The target is a two-component response regulator from Cyanophyceae.

Target sequence: MTRKVLVIDDSRVIRMRVKDMMPQEGLELLEARDGVEGMKMIRQHQPNLILLDFILPRKGGWDIFQEIQQDAHLHTTALVVMSGRKEEVVEKIPEPFAYFAFVSKPFEKAELFEAIRLATRFAGERLKRQQVAPTPTPVSADVEARVQALEAQVAQLRGELQSLRTWIQERLGG

Starting minibinder sequence: MISKERLKRRKEILERVAKEYGIDVEKAKNNFFNIAGIFVFDPDETDEEVEEDIREFLEILSDDN

All structures and effects described here come from computation, not from experiment.

The first mutant changes binder phenylalanine 41 to leucine and leucine 61 to aspartate. Phe41 rests on target Pro23, Glu25 and Gly26, and Leu61 on target Leu127. The mutant is predicted to bind far more weakly than its parent, the starting design. No reliable complex emerges; a smaller side chain at 41 and a charge beside a target leucine could each weaken hydrophobic packing.

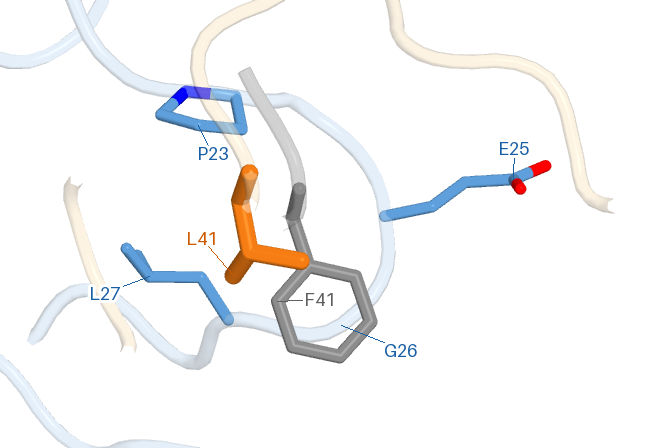
Phenylalanine 41 to leucine near target Pro23, Glu25 and Gly26, with the old side chain gray, the new one orange and target residues blue. Here and below, any dashes link polar atoms that lie close in one sampled model; the text goes by what most predictions agree on, which may be fewer bonds.

Methionine 1 to tyrosine is paired with phenylalanine 39 to serine. Binder Met1 grazes target Glu25, while Phe39 lies against target Phe113, Ile116 and Arg117. The pair is predicted to be deleterious. The binder's placement becomes uncertain, possibly because small, polar serine cannot cover that largely nonpolar patch.

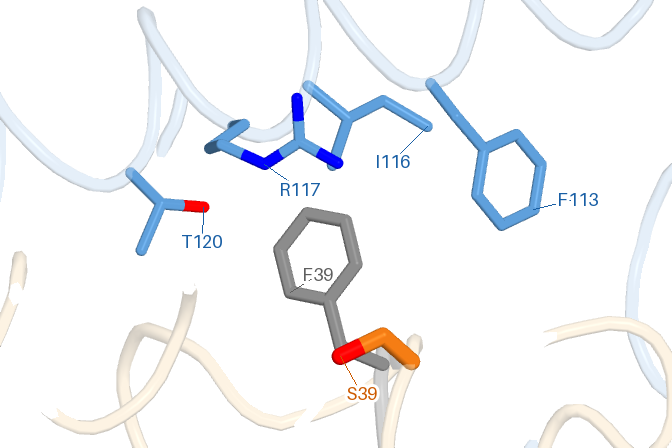
Phenylalanine 39 to serine beside target Phe113, Ile116 and Arg117.

Asparagine 34 to tyrosine alters a residue that makes a backbone hydrogen bond to target Asn48. Predicted binding is much worse, with no dependable pose. A backbone bond does not itself require asparagine, so the ring may simply be too bulky here.

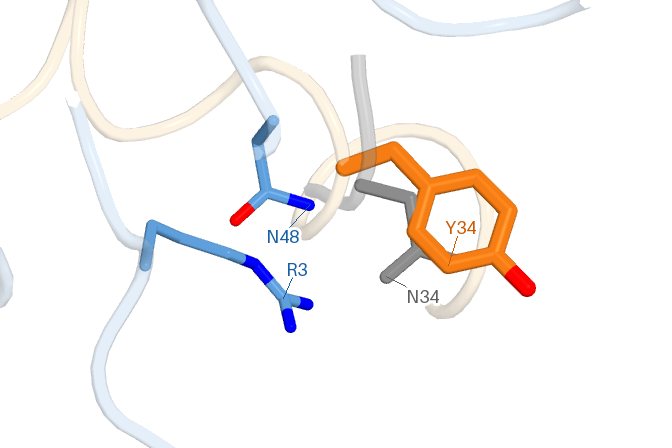
Asparagine 34 to tyrosine, overlaid on the parent's pose, near target Arg3 and Asn48.

The next mutant combines isoleucine 2 to arginine with glutamate 45 to aspartate. Ile2 only brushes target Glu25, whereas Glu45 forms a salt bridge with target Arg117. Together the edits are predicted to be very harmful. The complex is poorly defined; the shorter aspartate may fail to reach Arg117, though the new arginine could also contribute.

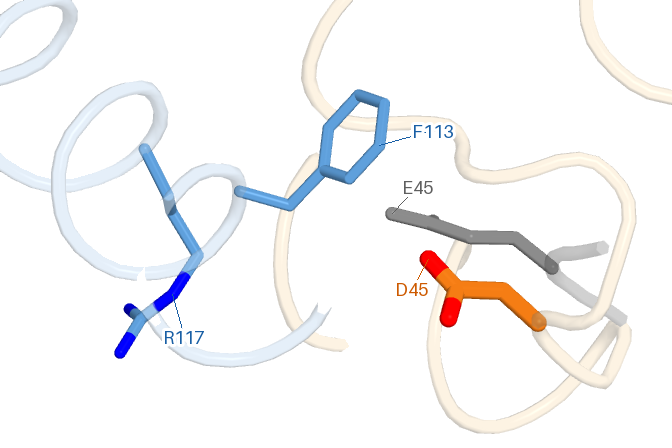
Glutamate 45 to aspartate near target Phe113 and Arg117.

Asparagine 34 to glutamate accompanies aspartate 53 to asparagine. Asn34 bonds to target Asn48, and Asp53 packs and forms a salt bridge against target Arg117. This mutant is inferior by the score. Its pose is unreliable, and the contributions of the added and removed charges cannot be separated.

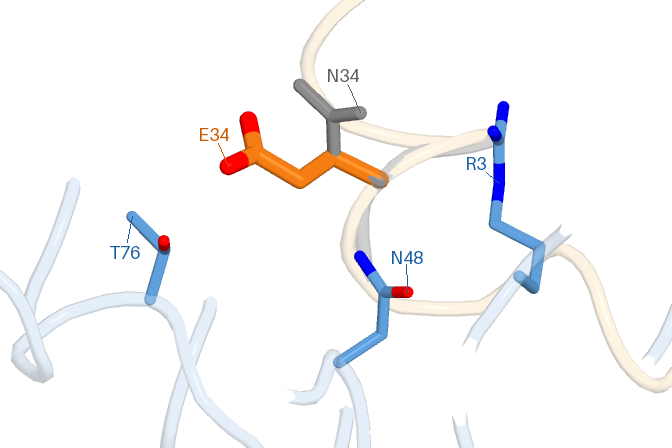
Asparagine 34 to glutamate near target Arg3, Asn48 and Thr76.

Phenylalanine 33 to glutamate and phenylalanine 41 to glutamate are made together. Phe33 has a backbone hydrogen bond to target Arg3, and Phe41 covers the target's Pro23–Gly26 loop. Far weaker binding is predicted, without a credible pose. Two aromatic surfaces are gone, and Glu41 might be repelled by target Glu25.

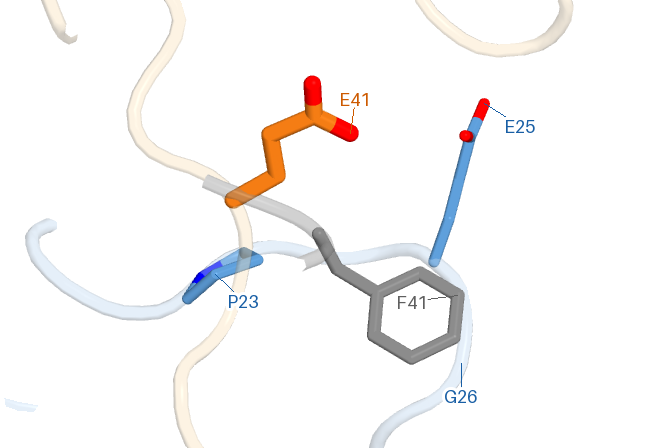
Phenylalanine 41 to glutamate, overlaid on the parent's pose, beside target Pro23, Glu25 and Gly26.

Asparagine 34 to threonine comes with aspartate 44 to glutamate. The original residues bond to target Asn48 and pair with target Lys109, respectively. The combination is predicted to be strongly deleterious. The binder finds no trustworthy placement, perhaps because branched threonine disturbs its helix or longer glutamate misaligns the salt bridge.

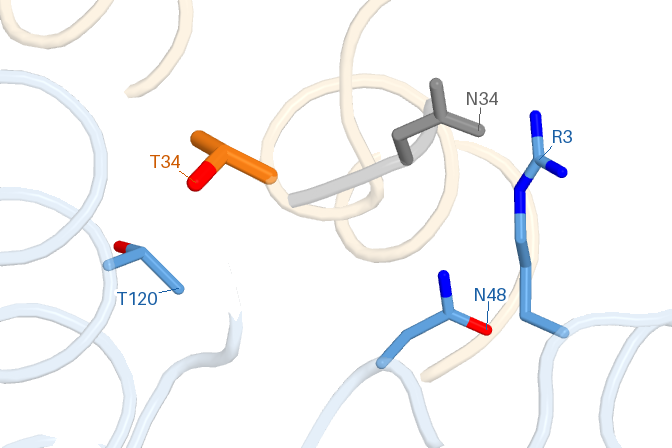
Asparagine 34 to threonine, overlaid on the parent's pose, near target Arg3, Asn48 and Thr120.

Another mutant changes isoleucine 38 to tyrosine and serine 62 to tyrosine. Ile38 nestles among target Met22, Pro23, Leu27, Phe113 and Ile116, and Ser62 makes a backbone hydrogen bond to target Lys128. It is predicted to bind much worse. No convincing complex forms, plausibly because the hydrophobic pocket cannot accommodate a large ring with a hydroxyl.

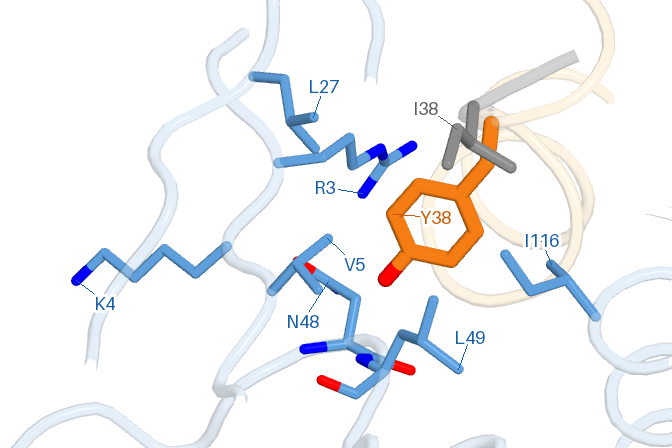
Isoleucine 38 to tyrosine among target residues including Leu27, Leu49 and Ile116.

Lysine 27 to glutamine is combined with leucine 61 to phenylalanine. Lys27 skims target Gln131, and Leu61 leans on target Leu127. The mutant is predicted to bind more tightly and becomes the parent. Gln27 remains peripheral, but Phe61 spans target Gly124, Leu127 and Lys128. Binder Ile60 gains packing on Lys128 and Glu56 a backbone bond to target Arg121, while Ser62 loses its bond. The ring probably covers more of the target helix, although neither edit is tested alone.

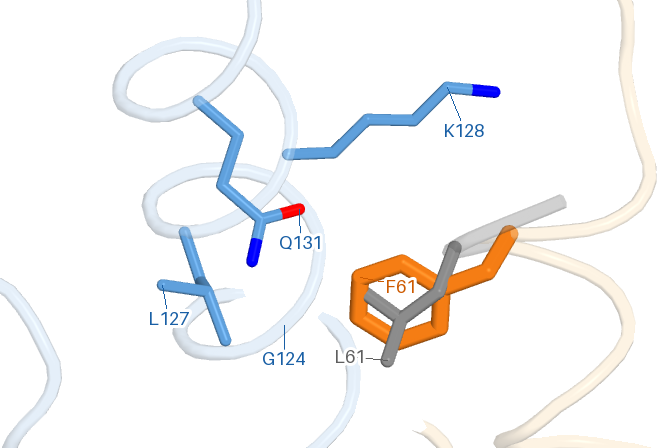
Leucine 61 to phenylalanine beside target Gly124, Leu127 and Lys128.

Methionine 1 to serine affects the binder's N-terminus, which in this parent touches target Gln24. The edit is predicted to be beneficial and is carried forward. Ser1 sits against target Glu25 instead; a small polar residue may suit this exposed, acidic edge.

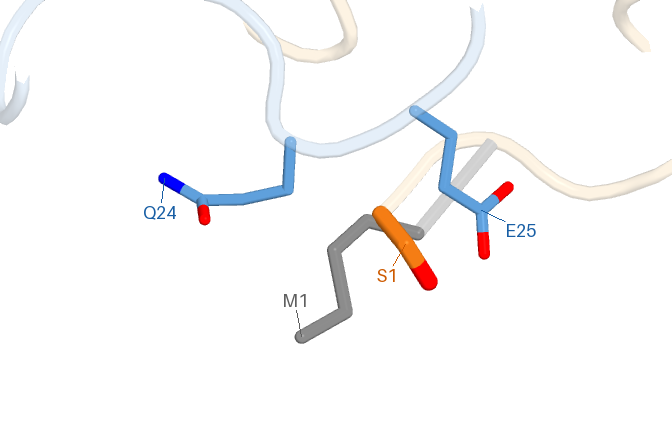
Methionine 1 to serine near target Gln24 and Glu25.

Phenylalanine 33 to methionine joins isoleucine 35 to leucine. Phe33 bonds to target Arg3, and Ile35 contacts target Thr76, Thr120, Ala123 and Leu127. By the score, the mutant is far inferior. Met33 keeps the bond and packs on Arg3, but Leu35 loses Thr120 and the binder shifts. Despite new contacts elsewhere, Ile38 leaves target Met22, Pro23 and Leu27, which likely accounts for the cost.

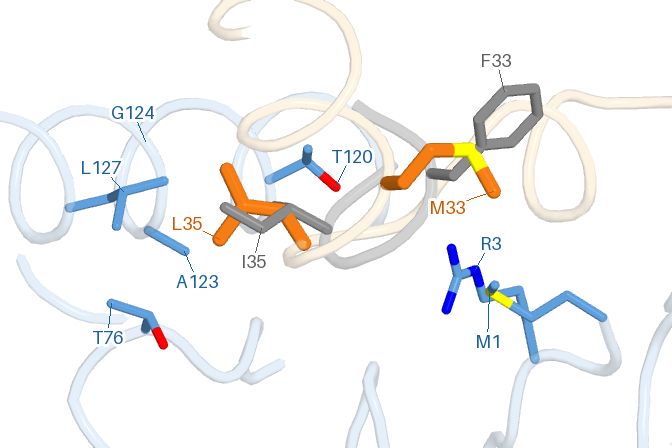
Isoleucine 35 to leucine and phenylalanine 33 to methionine, with target residues including Arg3, Thr120 and Leu127.

Asparagine 30 to glutamate and valine 40 to leucine replace residues with no consistent target contact. The edits are predicted to be helpful, and both enter the parent. Neither new residue engages the target steadily, so contacts do not explain the gain. Both favor helices more than their predecessors and might stabilize the binder's second helix.

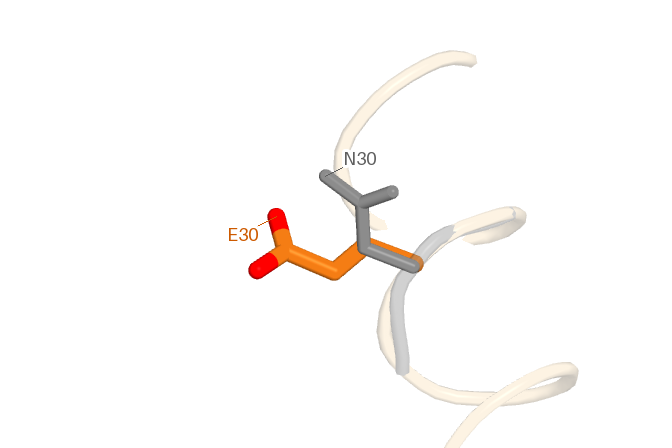
Asparagine 30 to glutamate, with no target residue close enough to draw.

Phenylalanine 33 to tyrosine is tried with glutamate 56 to glutamine. Phe33 now both packs on and bonds to target Arg3, while Glu56 has its backbone bond to target Arg121. The predicted effect is neutral, and the parent stays. Tyr33 adds hydrogen bonds to Arg3 and the backbone of target Met1, while Gln56 loses steady contact. These changes may cancel, or both may matter little.

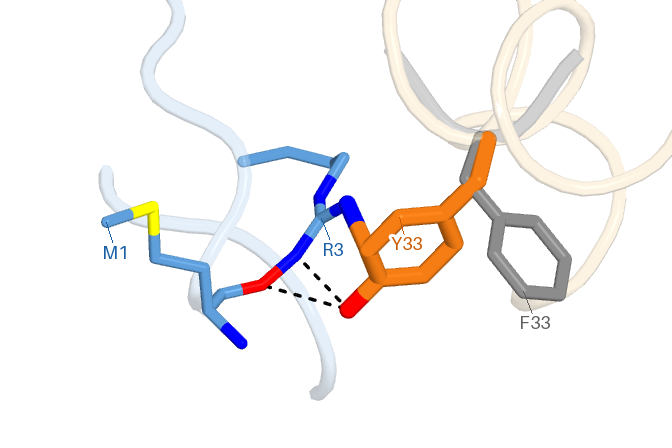
Phenylalanine 33 to tyrosine beside target Met1 and Arg3.

Phenylalanine 41 to tyrosine and aspartate 53 to arginine alter the residues facing the target's Pro23–Gly26 loop and Arg117, respectively. Predicted binding is about the same, and neither edit is kept. Tyr41 preserves the loop contacts. Arg53 still packs on Arg117 despite their like charges, and binder Glu45 loses its salt bridge, but Glu56 forms one with Arg117 and may compensate.

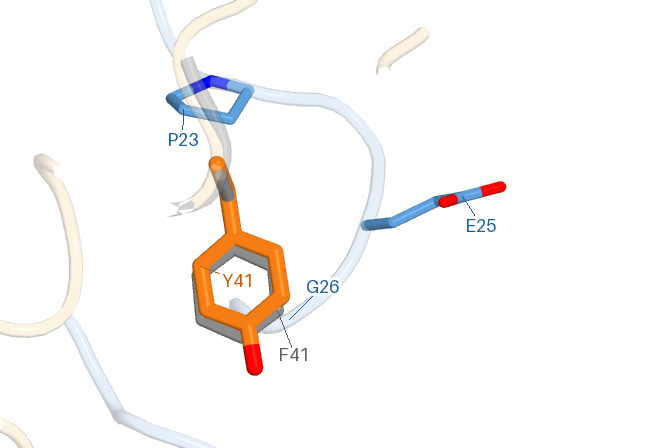
Phenylalanine 41 to tyrosine against target Pro23, Glu25 and Gly26.

Phenylalanine 33 to leucine is coupled with serine 62 to alanine. Phe33 lies on target Arg3, and Ser62 has no lasting contact. The pair is predicted to be harmless but is not adopted. Leu33 retains only the backbone bond, and Ala62 grazes target Lys128, suggesting that the ring at 33 is dispensable.

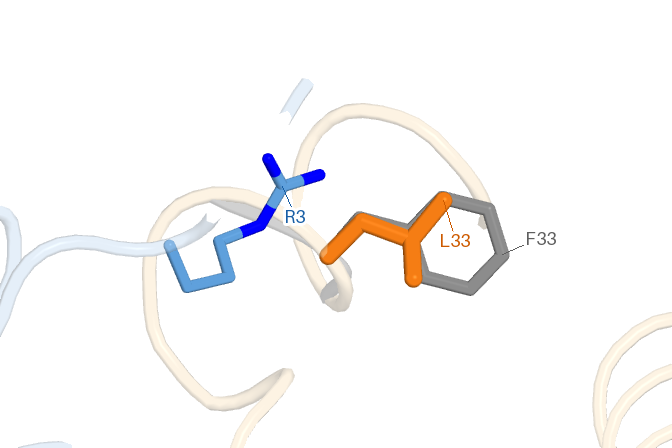
Phenylalanine 33 to leucine beside target Arg3.

Phenylalanine 39 to leucine comes with arginine 55 to glutamate. Phe39 covers target Phe113, Ile116 and Arg117, whereas Arg55 has no regular partner on the target. The mutant ties with the parent by the score and is set aside. Glu55 also lacks a partner, Leu39 touches only Arg117, and binder Ile38 and Phe41 lose some packing. The contacts do not explain why this costs so little.

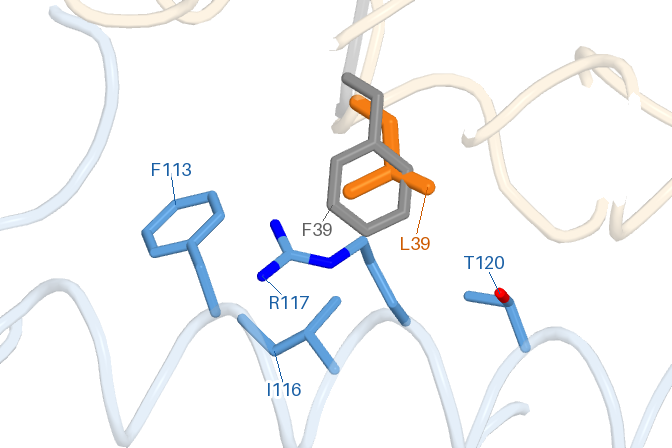
Phenylalanine 39 to leucine near target Phe113, Ile116 and Arg117.

Isoleucine 60 to alanine shortens a residue that packs on target Arg121, Gly124, Glu125 and Lys128 and makes a backbone bond to Lys128. The edit is predicted to be severely harmful and is discarded. Ala60 keeps only the bond, and binder Phe57 loses target Thr120. Nonpolar bulk appears necessary to fill the space above Gly124, between the long charged side chains.

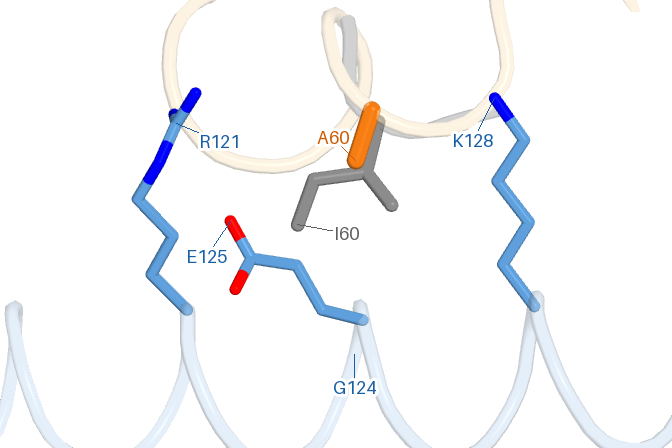
Isoleucine 60 to alanine facing target Arg121, Gly124, Glu125 and Lys128.

Phenylalanine 41 to tyrosine is also made alone, again against target Pro23, Glu25 and Gly26. It is predicted to be neutral, so the parent is retained. Tyr41 holds the same contacts, although binder Phe33 loses its backbone bond to target Arg3. The ring seems to do the work, with little from the hydroxyl.

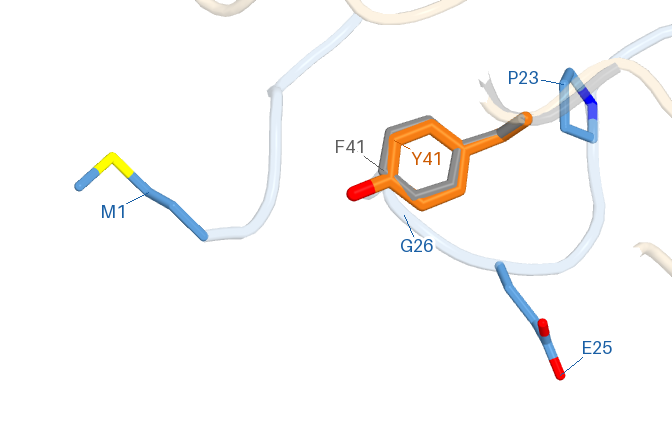
Phenylalanine 41 to tyrosine with target Met1, Pro23, Glu25 and Gly26.

The best design carries the new residues Ser1, Gln27, Glu30, Leu40 and Phe61. It has a confidently modelled interface and is predicted to bind far more tightly than the starting design.

Final sequence: SISKERLKRRKEILERVAKEYGIDVEQAKENFFNIAGIFLFDPDETDEEVEEDIREFLEIFSDDN

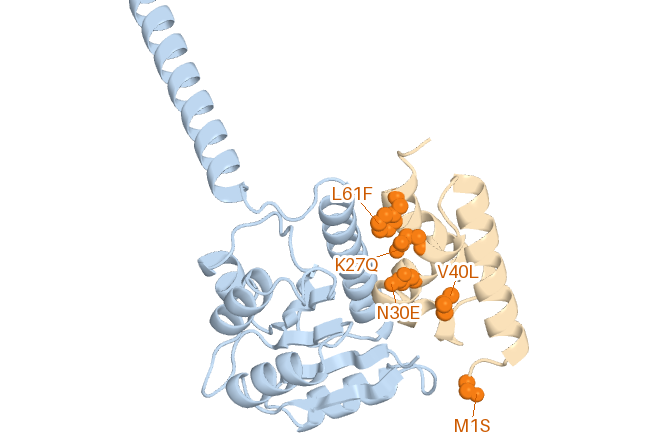
The final complex, with the target pale blue, the binder pale orange and side chains that differ from the start as orange spheres.

For this target, the predictions favor closely fitted hydrophobic side chains. Binder Ile38 fills the pocket around target Leu27, Phe113 and Ile116, with Ile35 and a nonpolar residue at 39 nearby. Binder Phe57, Ile60 and Phe61 cover the target helix around Gly124, and either phenylalanine or tyrosine at 41 suits the target's Pro23 loop. Binder Asn34 is best retained, as are acidic residues facing target Lys109 and Arg117, although positions 53 and 33 tolerate some change. Serine is favored over methionine at the binder's N-terminus.

The clearest things to avoid are a bulky ring at 34 and truncation at 60. Paired edits also caution against tyrosine at 38, leucine at 35, serine at 39, aspartate at 45 or 61, and nonaromatic residues at 41, though their individual effects remain unresolved.